# Fitting an antibody Fv to a cytochrome c domain-containing protein

This site posed a problem of mixed chemistry: a loop of hydrophobic side chains and exposed backbone lay among helices bearing acids and arginines. An antibody had to cover the greasy surface without leaving polar groups buried and unpaired.

The target was a cytochrome c domain-containing protein: MPLHERARAAEYLRTAPVIIALMGHTEDVVDQKFSVMGGSALHSDGTYYWRRDTAEYVETYGTRLPSAFMEHGGRTDWHAPSLTDEEIMDIDDFFMSLRTQG

The starting Fv was: VH: QVQLVQSGAEVKKPGSSVKVSCKASGYSLRINFINWVRQAPGQGLEWIGQINIRLGQTNYNAKFQGRVTITVDKSTTTAYMELSSLRSEDTAVYFCAGDSRQLGVNLFAYWGQGTTVTVSS VL: DIQMTQSPSSLSASVGDRVTITCKASQDIYFYLAWYQQKPGKAPKFLIYYASKLSWGVPDRFSGSGSGTDFTLTISSLQPEDFATYFCQQFYNYSWTFGQGTKLEIK

Predicted complex (target, then binder):
């Protein structure tokens, strides 16, 4: 992944809305180069979802993202959307229902 | 627009407790955490602790551990910060602050107006 | 705890001036830095996060830069409403340490 696209993708990943916020840190499992506050928090842009610490892996290591996501990011010019309150709550309700089912 | 409205000023004696409220109006749905920050006269900002509004989980600055309790009443969208065993050095303006789900970070995006707490004998 | 040191502690400037305020972290915090503006008797106002990203409604005369340990807030053309105290804050870990503040005064 080109360095400039790596940085733009990482910014998109970390600035998209938070759906499920969690406390604590997650540690870089590859080479111990970072620690992310709330790293297991769930972000979404309404189409995809990911962990907060994904952004640090992309920026630090150039970790590949799925091609469909890369095309999606390109179409949005790597600008994370604002979601409506209803959209956020719908996504939140979906993921909270999964946690209660196991 | 998220608005955080805090309870009024308090004058307390050393050794007592204070409980400050922070009501989220407009939209509690746009925030995940309520944080508490204080500012002593002529001083900088000091983080006290936070609460996850939905889950009720708390995280406290070690300096205040054992003296602070942060709670939330979801039915009124109101957070509370109680500080016990007050000393004169606890005299400060106490702020609540909310994050923004839209910005994707646990930062202090929205601030209450502040509550002055004066501890004097 | 991560210590945040701001420079200068105060400065005087005129409307229209370009102003630069610095913030230094005691350890690498990458770009996990925010800036706040506070006027007397008011709550702080959120300006910048991730070192350089402007919050909603913040005028584009404000900019932030830096990474690692050295960070800069710049106001390109100072306006009367910009006279305030400015704080940096690290959000690399849950100690959430603030700088001591930089007071920007009218010359």
């Amino acid at each position: 992944m080109p360095l400039h696209e790596r940085a733009r993708a990482a910014e998109y990943l970390r600035t998209a809305p938070v759906i499920i916020a969690l406390m604590g840190h997650t540690e870089d499992v590859v080479d111990q180069k970072f620690s992310v506050m709330g790293g297991s928090a769930l972000h979404s842009d309404g189409t995809y979802y990911w962990r907060r610490d994904t952004a640090e892996y992309v920026e630090t290591y150039g970790t590949r993202l799925p091609s469909a996501f890369m095309e999606h990011g390109g179409r949005t010019d790597w600008h994370a959307p604002s979601l409506t309150d209803e959209e956020i709550m719908d996504i939140d309700d979906f993921f909270m229902s999964l946690r209660t089912q196991g | 627009q998220v608005q955080l409205v805090q309870s009024g000023a308090e004058v307390k004696k050393p050794g007592s407790s204070v409980k400050v409220s922070c009501k989220a109006s407009g939209y509690s749905l746009r925030i995940n955490f309520i944080n508490w920050v204080r500012q002593a006269p002529g001083q900088g900002l000091e983080w006290i602790g936070q609460i996850n509004i939905r889950l009720g989980q708390t995280n406290y600055n070690a300096k205040f551990q054992g003296r602070v309790t942060i709670t939330v009443d979801k039915s009124t969208t109101t957070a509370y910060m109680e500080l016990s065993s007050l000393r004169s050095e606890d005299t400060a303006v106490y702020f609540c602050a909310g994050d923004s789900r839209q910005l994707g970070v646990n930062l202090f995006a929205y601030w209450g107006q502040g509550t002055t707490v004066t501890v004097s004998s | 705890d991560i210590q945040m040191t701001q420079s200068p502690s105060s400065l005087s400037a005129s409307v229209g001036d370009r102003v630069t305020i610095t913030c230094k972290a005691s350890q690498d915090i990458y770009f996990y830095l925010a800036w706040y503006q506070q006027k007397p008797g008011k709550a702080p106002k959120f300006l910048i996060y991730y070192a350089s990203k402007l919050s909603w409604g913040v005028p584009d005369r404000f900019s932030g830069s830096g990474s690692g340990t050295d960070f800069t807030l710049t106001i390109s053309s100072l306006q009367p409403e910009d006279f305030a105290t400015y704080f940096c804050q690290q959000f690399y870990n849950y100690s959430w340490t603030f700088g001591q503040g930089t007071k920007l005064e009218i010359k």

All structures were predicted, and all outcomes were calculated from their interfaces rather than measured. Antibody residues are labelled heavy or light and numbered sequentially along each chain; unlabelled residues belong to the target. Each variant was built on and compared with the baseline, the best design up to that point.

## 1. Heavy R101->Y, heavy Q102->E and light Y94->D

These swaps produced a large predicted loss. In CDR-H3, heavy R101 had paired with D92, and heavy Q102 had hydrogen-bonded to the L83 backbone, while light Y94 had covered G24, H25 and M37. The variant could not be placed reliably. Removing a cation and adding two acids may have suited this partly acidic surface poorly.

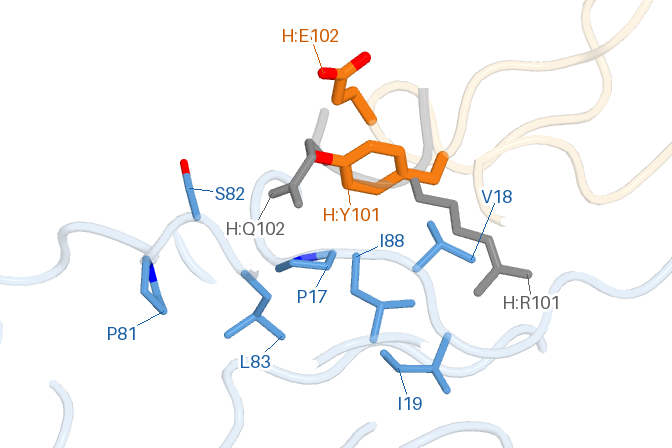
Heavy R101->Y and Q102->E near V18, L83 and I88, with old side chains gray, new ones orange and target residues blue. The close-ups each come from a single predicted structure, whose polar contacts are dashed; the text follows the consensus of the predictions, so the two can differ.

## 2. Light Y30->R

The calculation favored this swap, and it entered the baseline. The CDR-L1 tyrosine had hydrogen-bonded to the K33 backbone; arginine instead formed salt bridges with E56 and E59. Those pairings apparently outweighed the nearby positive charge of R14.

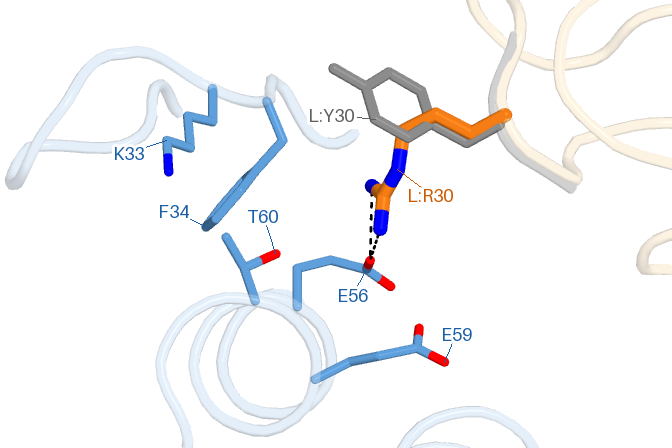
Light Y30->R beside K33, E56 and E59.

## 3. Heavy N52->L and light Y94->G

Together these gave a predicted gain and were carried forward. In CDR-H2, heavy L52 traded a hydrogen bond to the A21 backbone for packing across A21, L22 and M23, a plausible match for leucine. Light G94 gave up most of the tyrosine's CDR-L3 contacts, only grazing M37. Neither swap was tested alone.

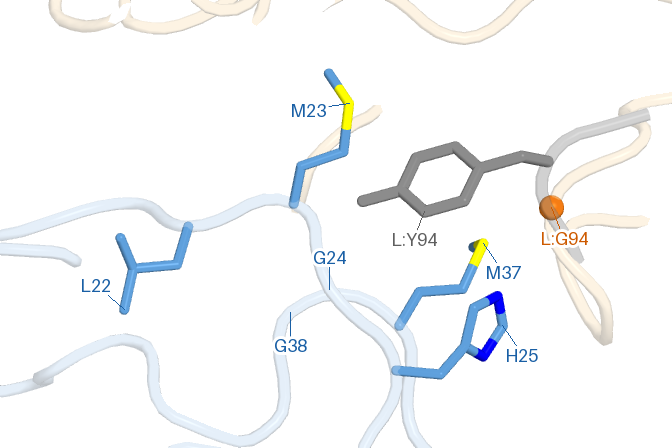
Light Y94->G beside G24, H25 and M37.

## 4. Heavy Q57->E and light Y32->D

The prediction hardly moved, so the baseline stood. Heavy E57 lay against M23 as the glutamine had. Light D32 exchanged a hydrogen bond to E56 for a salt bridge with R14, while light F31 lost its packing there, perhaps cancelling any benefit.

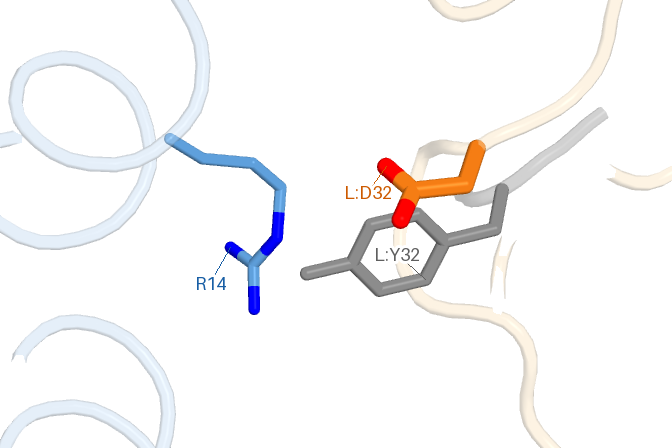
Light Y32->D beside R14, with the old binder superimposed on the new pose.

## 5. Heavy F33->S and heavy L55->I

This pair was strongly disfavored. The ring of heavy F33, in CDR-H1, had covered A21 and M23; serine made no lasting contact, and heavy N32 also came off A21. Heavy position 55 stayed marginal, making the uncovered hydrophobic loop the likelier cause.

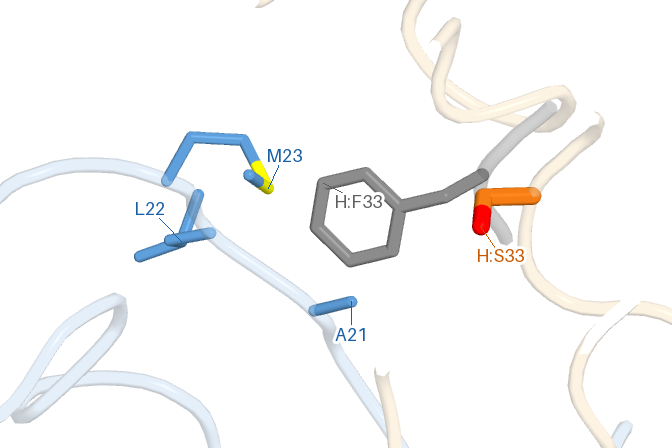
Heavy F33->S beside A21, L22 and M23.

## 6. Heavy F33->L and light N93->L

A predicted loss followed these swaps. Heavy L33 kept M23 but no longer reached A21, and light L93 dropped the asparagine's faint contacts with H25 and M37. Hydrophobicity alone seemed insufficient to replace the breadth of the ring.

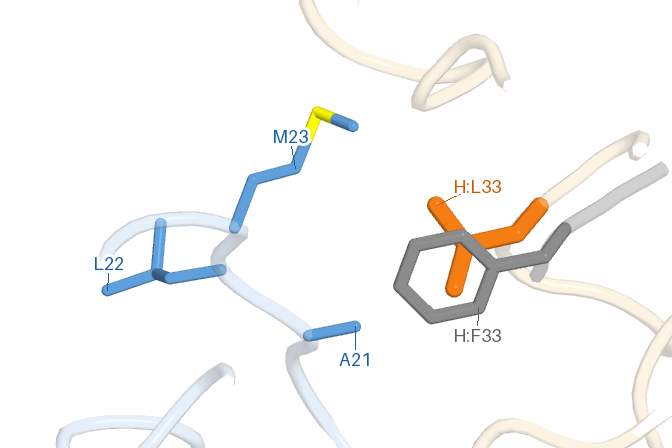
Heavy F33->L beside A21, L22 and M23.

## 7. Heavy R101->F and light K53->S

The calculation disfavored this variant. Heavy F101 retained the backbone bond to V18 and packing on I88, but lost the D92 salt bridge and the bond to the I19 backbone. In CDR-L2, light S53 reduced a salt bridge with E11 to a hydrogen bond and left T15. Either missing charge could have mattered.

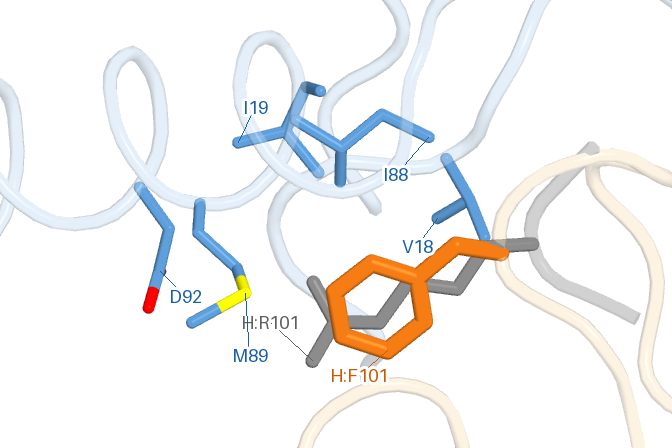
Heavy R101->F among V18, I19, I88 and D92.

## 8. Heavy N32->L and light F31->Y

The result was a predicted loss. Heavy L32 added V18 to its A21 contact, but neighbouring heavy F33 lost A21. Light Y31 hydrogen-bonded to E59 while giving up R14. The new contacts may have displaced more useful ones.

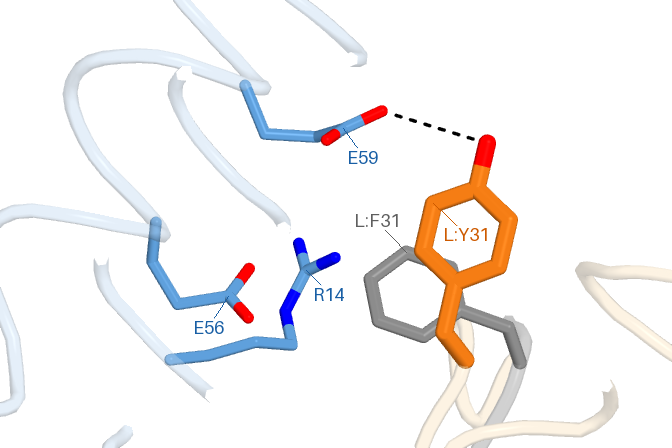
Light F31->Y beside R14, E56 and E59.

## 9. Heavy Y27->K and heavy L103->I

These swaps were neutral in the calculation and were not kept. Heavy Y27 had only brushed D85, and lysine found no stable partner. Heavy position 103 skimmed R14 and T15 with either side chain, so both positions looked peripheral.

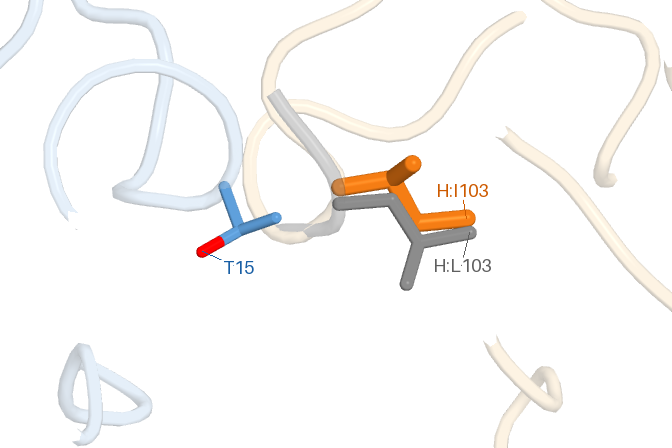
Heavy L103->I beside T15.

## 10. Heavy L52->T and heavy L103->Y

Here the predicted loss was large. Heavy T52, shorter and more polar than leucine, held M23 but released A21 and L22. Heavy Y103 remained at the fringe, which pointed to the lost loop packing as the more probable cause.

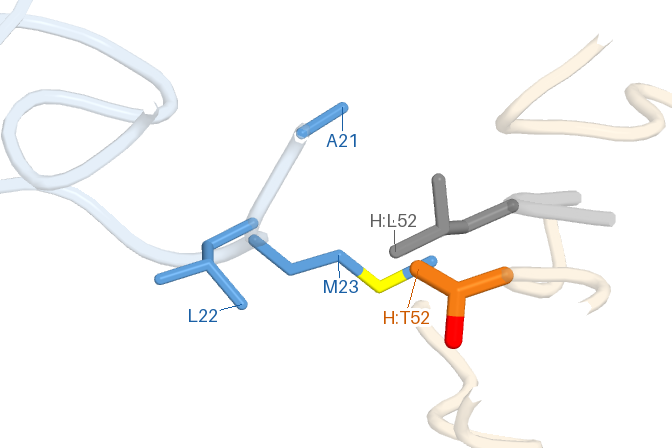
Heavy L52->T beside A21, L22 and M23.

## 11. Heavy L52->F and heavy G104->Y

The calculation strongly disfavored this combination and gave no dependable binding geometry. Heavy L52 had fitted against the loop, while heavy G104 had sat close to R14 through V18, H43 and R52. Either new ring might have been too bulky, particularly the one replacing glycine.

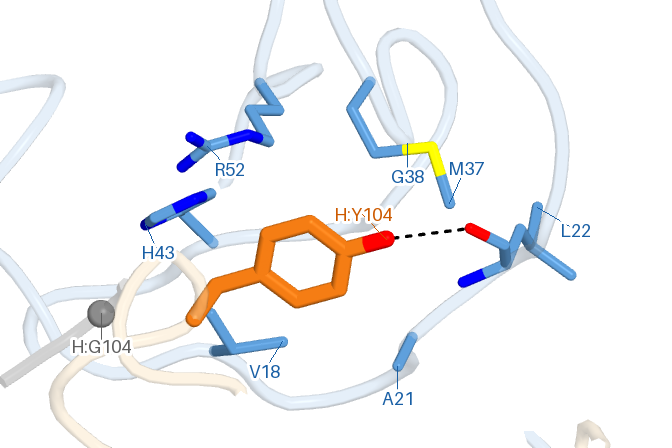
Heavy G104->Y among V18, M37, H43 and R52.

## 12. Heavy L29->F, heavy L55->F and light R30->G

This trio brought a predicted gain and became the baseline. Heavy F29 kept M89 and added D85, and heavy F55 turned a glancing contact with L22 into real packing. Light G30 surrendered the E56 salt bridge but also removed a positive charge near R14. The larger rings plausibly helped, though individual contributions were unresolved.

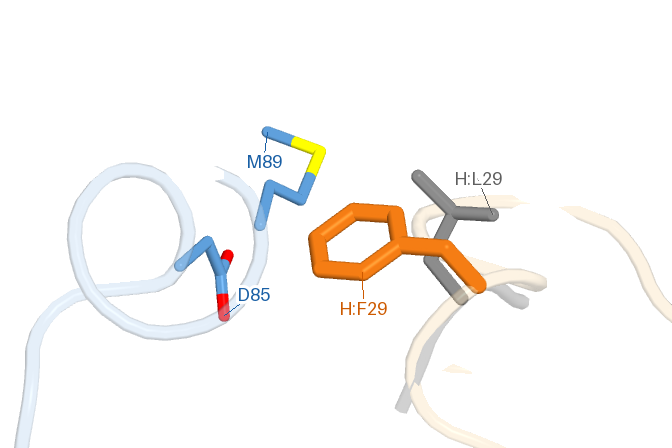
Heavy L29->F beside D85 and M89.

## 13. Heavy L52->E, light F31->V and light Y49->S

These swaps were disfavored. Heavy E52 retained only a trace of contact with M23, as might be expected of a carboxylate facing a greasy loop. Light V31 lost E59, and framework position light 49 had no steady contact either way. The salt bridge from heavy R101 to D92 also disappeared.

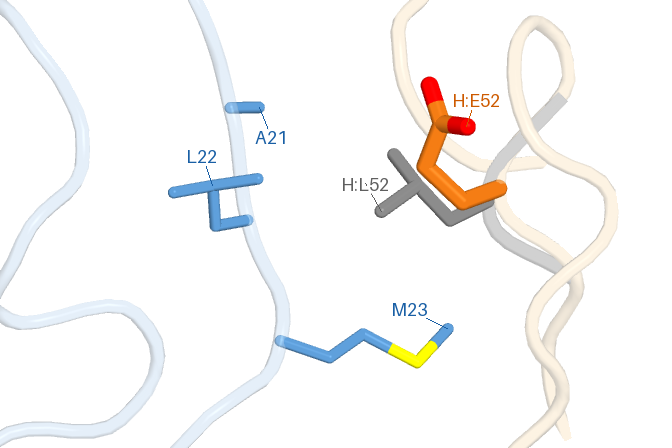
Heavy L52->E beside A21, L22 and M23.

## 14. Heavy Q102->I

On its own, this swap caused a predicted loss. Glutamine had hydrogen-bonded to the L83 backbone while resting on I88. Isoleucine, with no polar side-chain group, lost the bond and only grazed I88, suggesting that both the amide and its reach mattered.

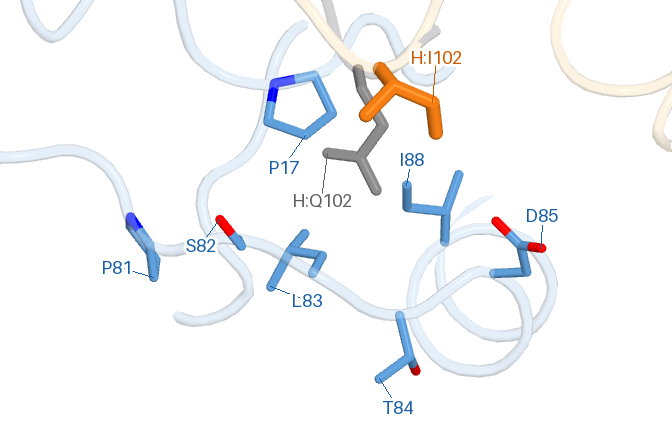
Heavy Q102->I among P17, L83, D85 and I88.

## 15. Heavy T58->M

The calculation was indifferent to this swap, and the baseline stayed. Both side chains merely skirted M23. Elsewhere, light K53 lost its salt bridge with E11 at no evident cost.

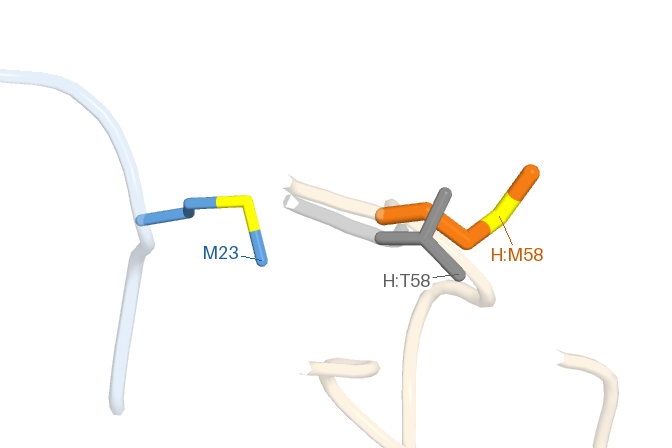
Heavy T58->M beside M23.

## 16. Heavy F29->I, heavy R101->G and light Y50->I

A large predicted loss resulted, with no trustworthy model of the complex. The swaps removed rings that had lain on D85 and M89 and on R14 and T15, along with the arginine linking the target loop to D92. Glycine may also have loosened CDR-H3, but the causes could not be separated.

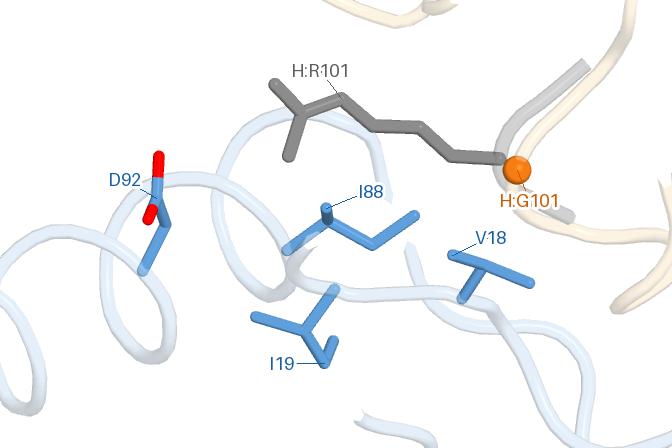
Heavy R101->G among V18, I19, I88 and D92.

## 17. Heavy T58->Y and light F31->Y

This pair left the prediction essentially unchanged and was not retained. Heavy Y58 stayed at the edge of M23, while light Y31 lost R14 and loosened on E59. That tolerance hinted that heavy N32->L had been the costlier swap in variant 8, although the baselines differed.

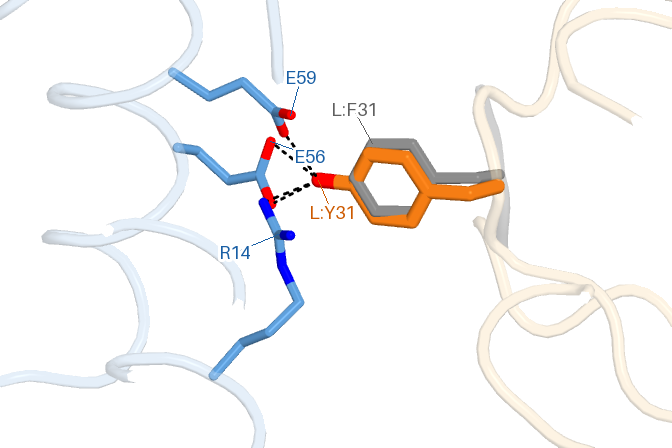
Light F31->Y beside R14, E56 and E59.

## 18. Heavy S100->N, light Y49->R and light Y50->F

The calculation disfavored these swaps. Light F50 preserved the packing on R14 and T15, light R49 just reached T15, and heavy N100 lost a faint V18 contact. Heavy G104 lost its backbone bond to R52, but other contacts appeared, leaving no clear explanation.

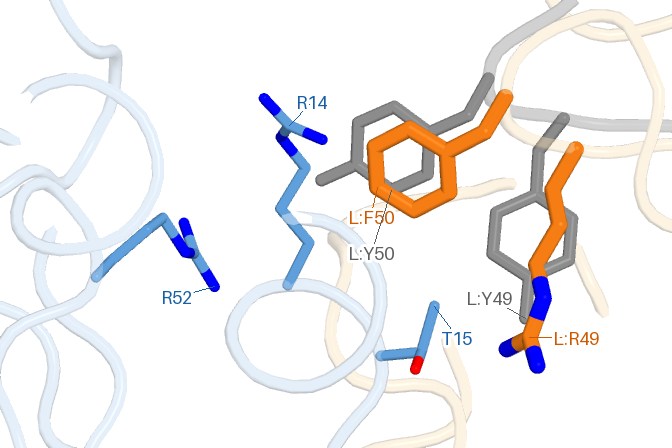
Light Y50->F and Y49->R near R14, T15 and R52.

## The resulting design

Variant 12 was the best overall, a large predicted gain over the start with a confidently modelled interface. It carried heavy L29->F, N52->L and L55->F, with light Y30->G and Y94->G.

Its sequence was: VH: QVQLVQSGAEVKKPGSSVKVSCKASGYSFRINFINWVRQAPGQGLEWIGQILIRFGQTNYNAKFQGRVTITVDKSTTTAYMELSSLRSEDTAVYFCAGDSRQLGVNLFAYWGQGTTVTVSS VL: DIQMTQSPSSLSASVGDRVTITCKASQDIGFYLAWYQQKPGKAPKFLIYYASKLSWGVPDRFSGSGSGTDFTLTISSLQPEDFATYFCQQFYNGSWTFGQGTKLEIK

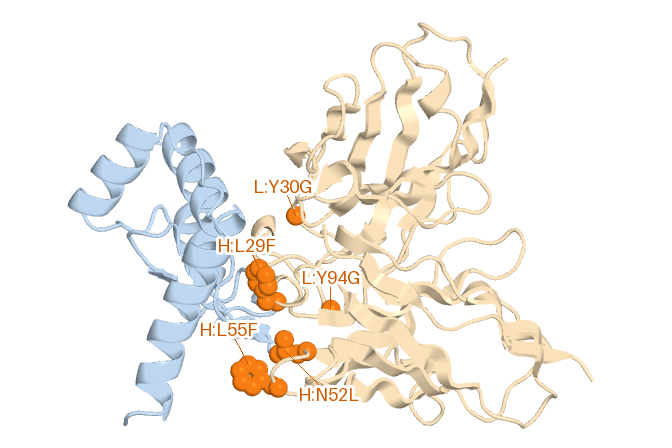
The final complex, with the target pale blue, the binder pale orange and side chains differing from the start as orange spheres.

## What this target wanted

The predictions favored close hydrophobic cover of A21, L22 and M23, with an aromatic ring at heavy 33 and leucine at heavy 52. Phenylalanines at heavy 55 and heavy 29, against L22 and the D85–M89 helix respectively, were favored as part of a group.

They also favored precise polar contacts from CDR-H3: arginine at heavy 101 for D92 and the I19 backbone, glutamine at heavy 102 for the L83 backbone, and probably glycine at heavy 104 beside R52. The light chain kept rings at positions 31 and 50 against R14, while light 30 and light 94 accepted glycine alongside other swaps.

Variants that shrank heavy F33, replaced heavy L52 with a polar residue, removed heavy R101 or enlarged heavy G104 were disfavored, though each carried other swaps too. Changes at the fringe, such as heavy 27 and heavy 58, offered no predicted gain.